Scientist: A glutamate at the end of a helix, flanked by two more, stands out at this site. The target is a PUL domain-containing protein from fabids, possibly just one domain of it.

Target sequence: MQDYAVLLIEKKDQEDQSQVLSAALVIVEEEILEVDSEFHVLVAIGSLMLDGLVRKIALDLDVEDIAKAAKASKDAKIAEVGVDIELLTKQS

Starting nanobody: QVQLQESGGGLVQPGGSLRLSCAASGDVSNLLDMGWYRQSPGKQRELVATISRRGRTIHVYSVKGRFTISRENAKNAWYLQMNSLKPEDTGVYYCHAIDRELEHSWGQGTQVTVSS

Predicted complex (target, then binder):
Amino acid sequence: MQDYAVLLIEKKDQEDQSQVLSAALVIVEEEILEVDSEFHVLVAIGSLMLDGLVRKIALDLDVEDIAKAAKASKDAKIAEVGVDIELLTKQS
Amino acid sequence: QVQLQESGGGLVQPGGSLRLSCAASGDVSNLLDMGWYRQSPGKQRELVATISRRGRTIHVYSVKGRFTISRENAKNAWYLQMNSLKPEDTGVYYCHAIDRELEHSWGQGTQVTVSS
């Protein structure tokens, strides 16, 4: 199993933030992740979205769907980060 | 490592259609996401459309209803059908892929020119 949280951290310093964001969104949507891995990838998404330009790209890539799914999780920390991502989608 | 090759660009009149193709070779079993970006003169490269390994598509607002991304798994290829082309669609179109190691691959680009 790939440790996607570690891979995303390694990529943040080396690549365009929008490309790192798009990879993170694909991972959480397309891969079956263990709870801790899913949580850390979602945290990385939220961290990247603090940049307004990256946040606009996340909206184009339907991050609102990912936030909705995370909020519905039975895991409390995933649900909480889902709320945090949703709040970020509402900033201008 | 994945190598990408575009084809299908060209000169077309407004209202016309083109179909871009991207052929992938190398370690193609690792691809998670495939897509198209474009770069217009004087602007940054921008997303046009993506299709994921499981078939989910995303199209940006400026092309929704006019462009359709699709893929053909047996040929390790994906396509951008571009209808109702406008002069603002002019640019260099790049195919793009993301693999399971989070490596991005880019094609060389194919020119699309929409002019009367």

Colleague: Numbering sequentially along each chain, that is target E30, and the binder's CDR2 grips it. CDR3 reaches across to target Y4, L7, L8 and I27. The structures and binding changes here are all computed, and none is measured.

Scientist: Is I58N+I98L a predicted improvement or a regression?

Colleague: An improvement, and it becomes the working design. Position 58 in CDR2 still rests on target L61, and 98 in CDR3 on target A23. Binder Y37 and V60 gain contact with target Q19 and D60, while binder H104 stops packing on Q19. Neither mutation can take the credit alone.

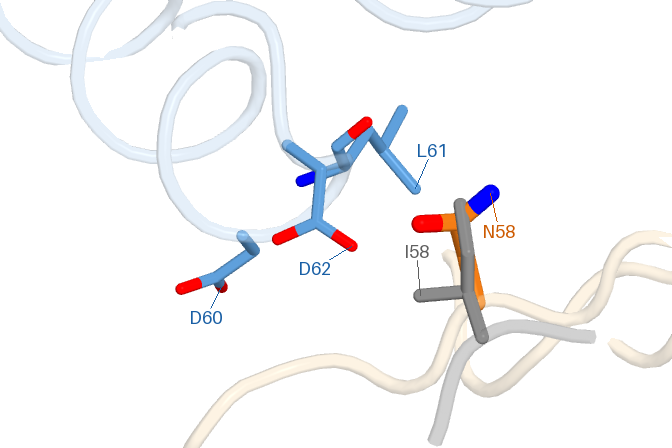
I58N is shown near target D60, L61 and D62, with the old side chain gray, the new one orange and target residues blue. Dashes in these pictures mark polar contacts in a single prediction; some don't hold up in repeat predictions, and the text doesn't count them.

Scientist: Judge L98I+L102V: does predicted binding drop?

Colleague: Yes, steeply, with no reliable pose. In CDR3, L102 nestles among target Y4, L7, L8 and I27, and the shorter valine may not fill that hydrophobic patch. The starting design tolerates isoleucine at 98, so I suspect L102V more.

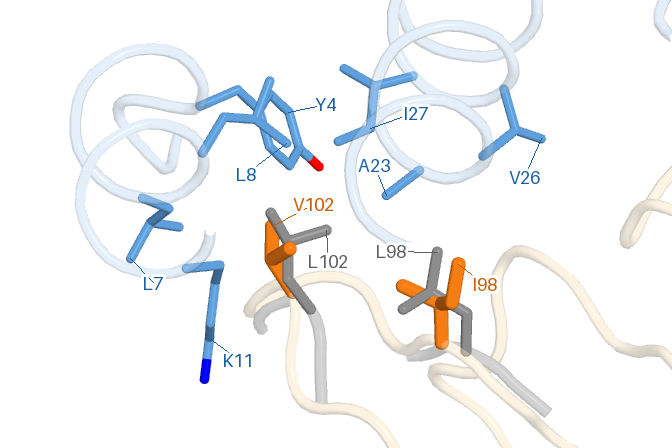
L102V and L98I are shown with target Y4, L7, L8, A23 and I27.

Scientist: Before I order L32D+L102Y, is it expected to hurt binding?

Colleague: Yes, badly, and the complex cannot be modelled with confidence. L32 in CDR1 lies against target E31, where aspartate would bring like charges together. Tyrosine may also be too bulky for the patch L102 occupies.

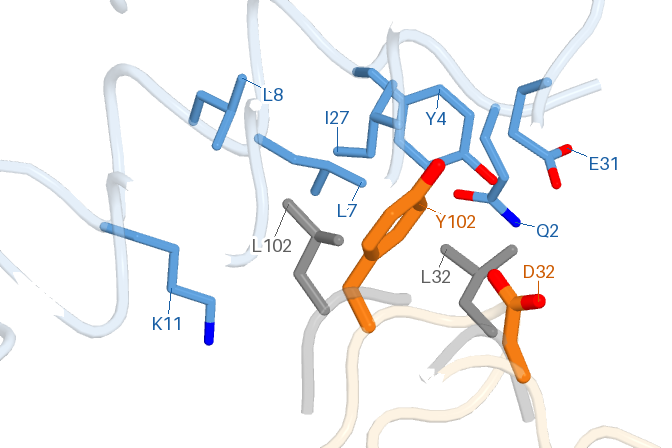
L102Y and L32D, laid onto the earlier design's pose, are shown with target Y4, L7, L8, I27 and E31.

Scientist: Would E101D improve our hit in the predictions?

Colleague: No, it's a lateral change, so E101 stays. This CDR3 glutamate only grazes target Q2, L7 and K11. Aspartate hydrogen-bonds to Q2, without evident benefit.

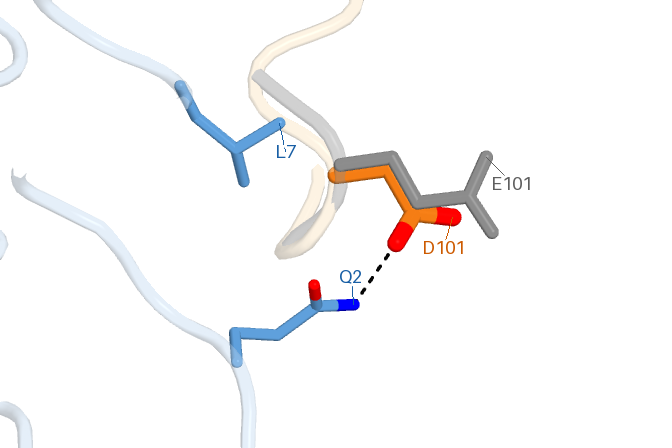
E101D is shown with target Q2 and L7.

Scientist: How does D33L alter modelled recognition of the target?

Colleague: Recognition improves, and we keep it. The CDR1 aspartate sits against target V26, a poor partner for a charge. Leucine covers both V26 and S22, and binder N58 gains a hydrogen bond to target D62. That apparently outweighs losing binder S52's packing and R54's salt bridge with target E30.

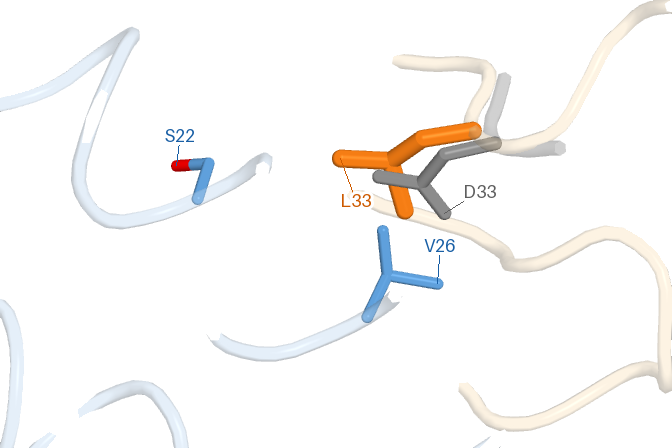
D33L is shown with target S22 and V26.

Scientist: Classify H59Y+R100L+L102A for predicted affinity: enhancing, neutral or detrimental?

Colleague: Strongly detrimental, with no trustworthy pose. H59 in CDR2 hardly reaches target D60, but R100 in CDR3 forms a salt bridge with target E31, which leucine cannot do. Alanine also removes most of L102's hydrophobic side chain. Either loss could matter.

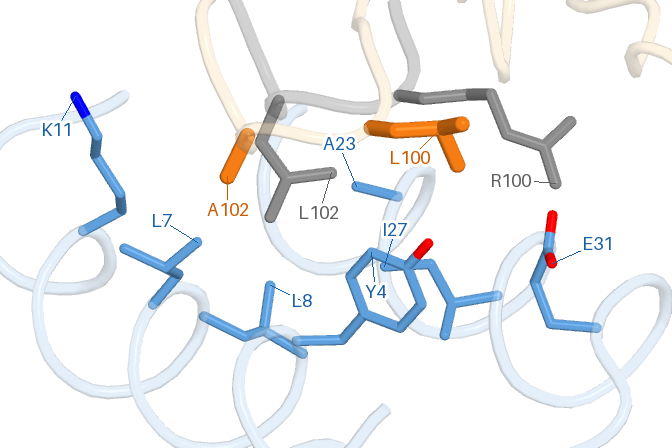
L102A and R100L are shown with target Y4, L7, L8, I27 and E31.

Scientist: Does R54K+E103Q+H104P come out ahead of the working design or behind?

Colleague: Behind, a predicted regression. In CDR2, position 54 loses one of its hydrogen bonds to target E30. In CDR3, glutamine gives up the salt bridge to target K11, and proline loses the hydrogen bond to target E15 and most contact with Q19. Binder H96 picks up Q19, apparently too little to compensate.

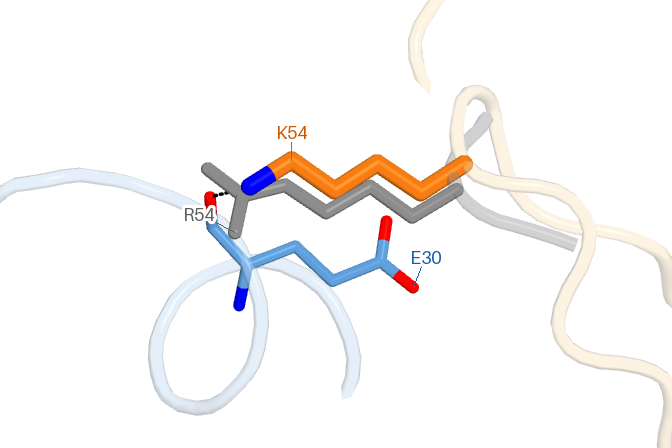
R54K is shown with target E30.

Scientist: With L33 in place, does E101D lower predicted binding?

Colleague: No, it holds steady, and we leave it out. Glutamate brushes target Q2 and L7, while aspartate makes no lasting contact here. The position seems peripheral.

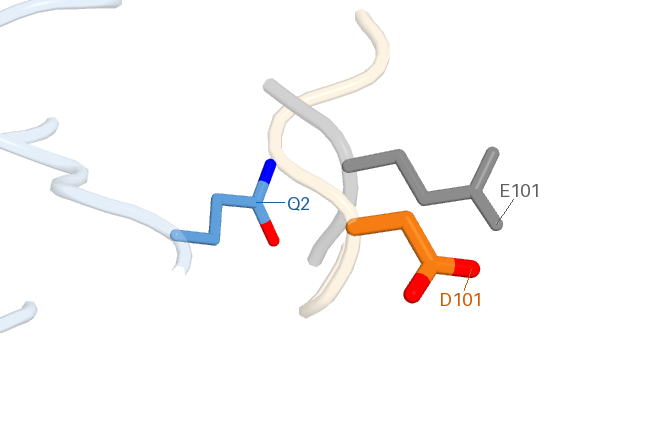
E101D is shown with target Q2.

Scientist: Should I expect V28I to hurt?

Colleague: No, it's essentially neutral in the model, so V28 stays. Neither side chain at this CDR1 position has a persistent contact with the target.

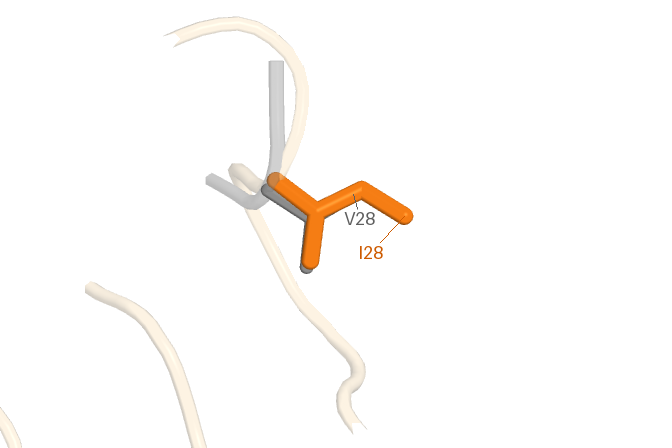
V28I is shown with no target residue close enough to draw.

Scientist: Would swapping in H104F help predicted binding?

Colleague: No, it's a sideways move, and H104 remains. Histidine hydrogen-bonds to target E15 and leans on Q19, whereas phenylalanine simply packs against both. Binder Y37 gains hydrogen bonds to target S18 and the Q19 backbone, perhaps balancing the loss.

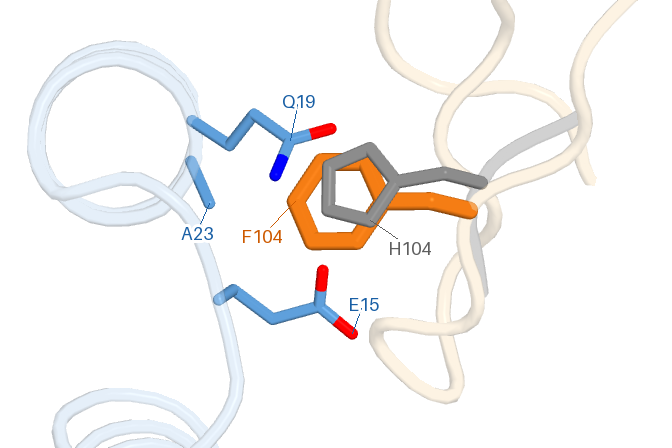
H104F is shown with target E15, Q19 and A23.

Scientist: What does S52E do to predicted recognition?

Colleague: Recognition worsens. The CDR2 serine hydrogen-bonds to target E30. Glutamate loses that bond and puts a negative charge near target E29. Repulsion probably outweighs its new packing on target V26 and binder R54's restored salt bridge to E30.

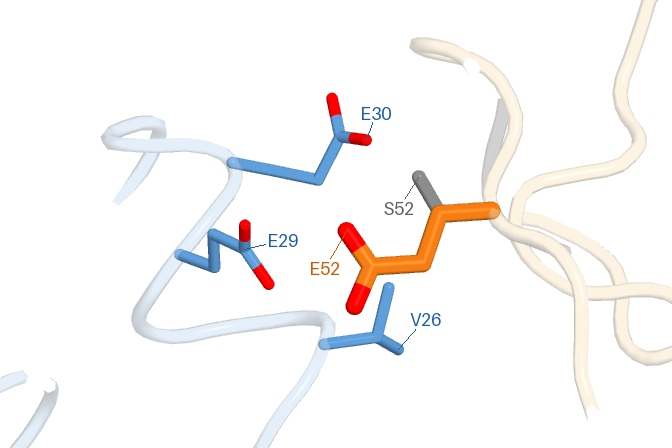
S52E is shown with target V26, E29 and E30.

Scientist: How would you classify L32P for modelled affinity?

Colleague: Severely detrimental, with no convincing pose. Leucine packs against target E31. Proline has less reach and restricts the backbone, so it may distort CDR1, though the contacts alone don't explain so large a drop.

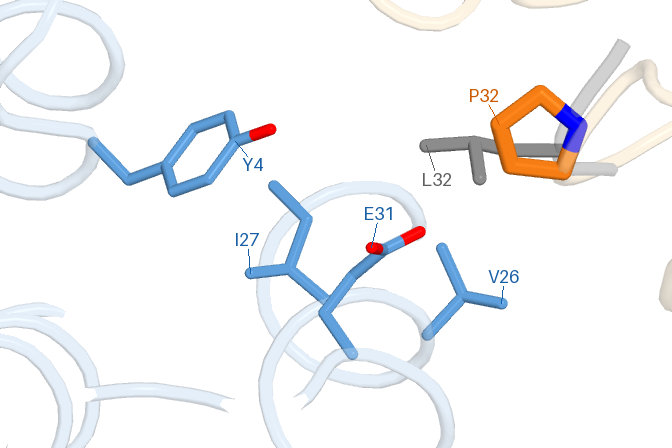
L32P is shown with target Y4, V26, I27 and E31.

Scientist: Is S52T+H59Q+E101D a step forward or back?

Colleague: A predicted step forward, and all three join the working design. Threonine keeps the hydrogen bond to target E30 and, with its extra methyl, packs on V26 and E30. Binder Q59 still only skims target D60, D101 bonds to target Q2, and N58 gains a bond to the D60 backbone. E101D alone is neutral, so S52T is a plausible contributor, but no mutant isolates it.

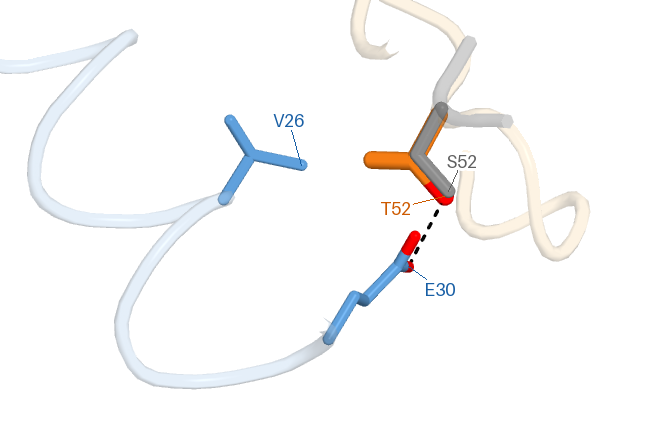
S52T is shown with target V26 and E30.

Scientist: Does computed binding fall with L32F+T50F+L98M?

Colleague: Yes, sharply, and no dependable pose emerges. Binder L32 now lightly touches target Y4, V26, I27 and E31, T50 in CDR2 grazes target L61, and L98 sits on target A23. Two added rings and a longer side chain may crowd the interface.

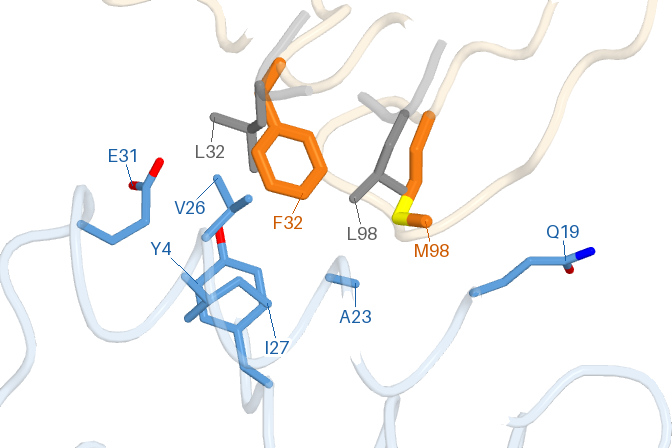
L32F and L98M are shown with target Y4, A23, V26, I27 and E31.

Scientist: If I order L33I+T52I, is binding predicted to suffer?

Colleague: Yes, greatly, and the binder's placement becomes uncertain. Isoleucine at 52 has no hydroxyl to offer target E30. At 33, it branches closer to the backbone than leucine and may fit less well over target S22 and V26. Either could be responsible.

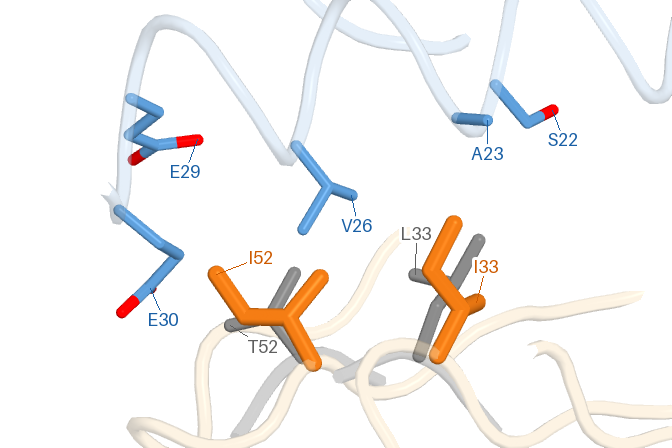
T52I and L33I are shown with target S22, V26, E29 and E30.

Scientist: Would N30S+H104F give us a better hit?

Colleague: No, predicted binding is on par, so neither is kept. Position 30 in CDR1 makes no stable target contact either way. F104 keeps target Q19 but loses E15, while binder Y37 again gains bonds to target S18 and Q19.

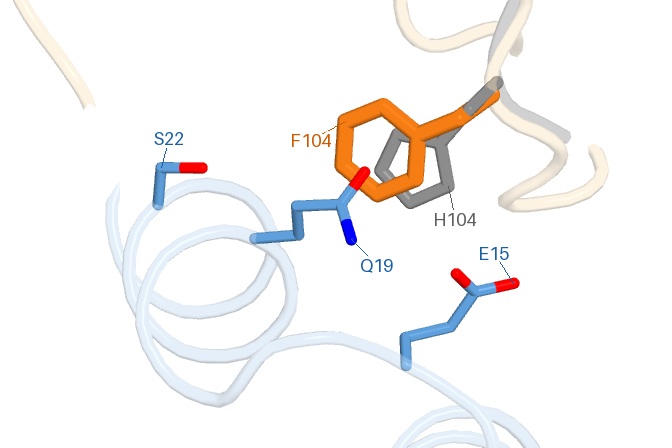
H104F is shown with target E15, Q19 and S22.

Scientist: Which design is best overall?

Colleague: The one carrying D33L+S52T+I58N+H59Q+I98L+E101D. It is predicted to bind far better than the start, with moderate confidence in the interface.

Final sequence: QVQLQESGGGLVQPGGSLRLSCAASGDVSNLLLMGWYRQSPGKQRELVATITRRGRTNQVYSVKGRFTISRENAKNAWYLQMNSLKPEDTGVYYCHALDRDLEHSWGQGTQVTVSS

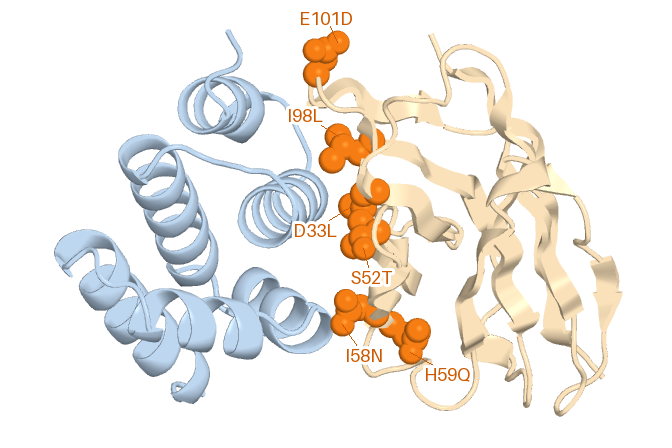
The whole final complex is shown with the target pale blue, the binder pale orange and side chains that differ from the start as orange spheres.

Scientist: So what does this target want from a binder?

Colleague: The predictions favor binder arginines at 53, 54, 56 and 100 facing target E29, E30, E31, D62 and D65, with a small hydroxyl side chain at 52 for E30. They favor leucine at 33 over target V26 and at 102 in the patch around target Y4, L7, L8 and I27. The best model also has binder N58 bonding to target D60 and D62, L98 on target A23, and E103 paired with target K11.

Binder positions 28, 30 and 101 tolerate conservative changes, and 104 accepts histidine or phenylalanine. The predictions argue against negative charge at 52 and proline at 32. Every mutant replacing L32 or L102 fares far worse, though most carry other mutations too, so both leucines are best left alone.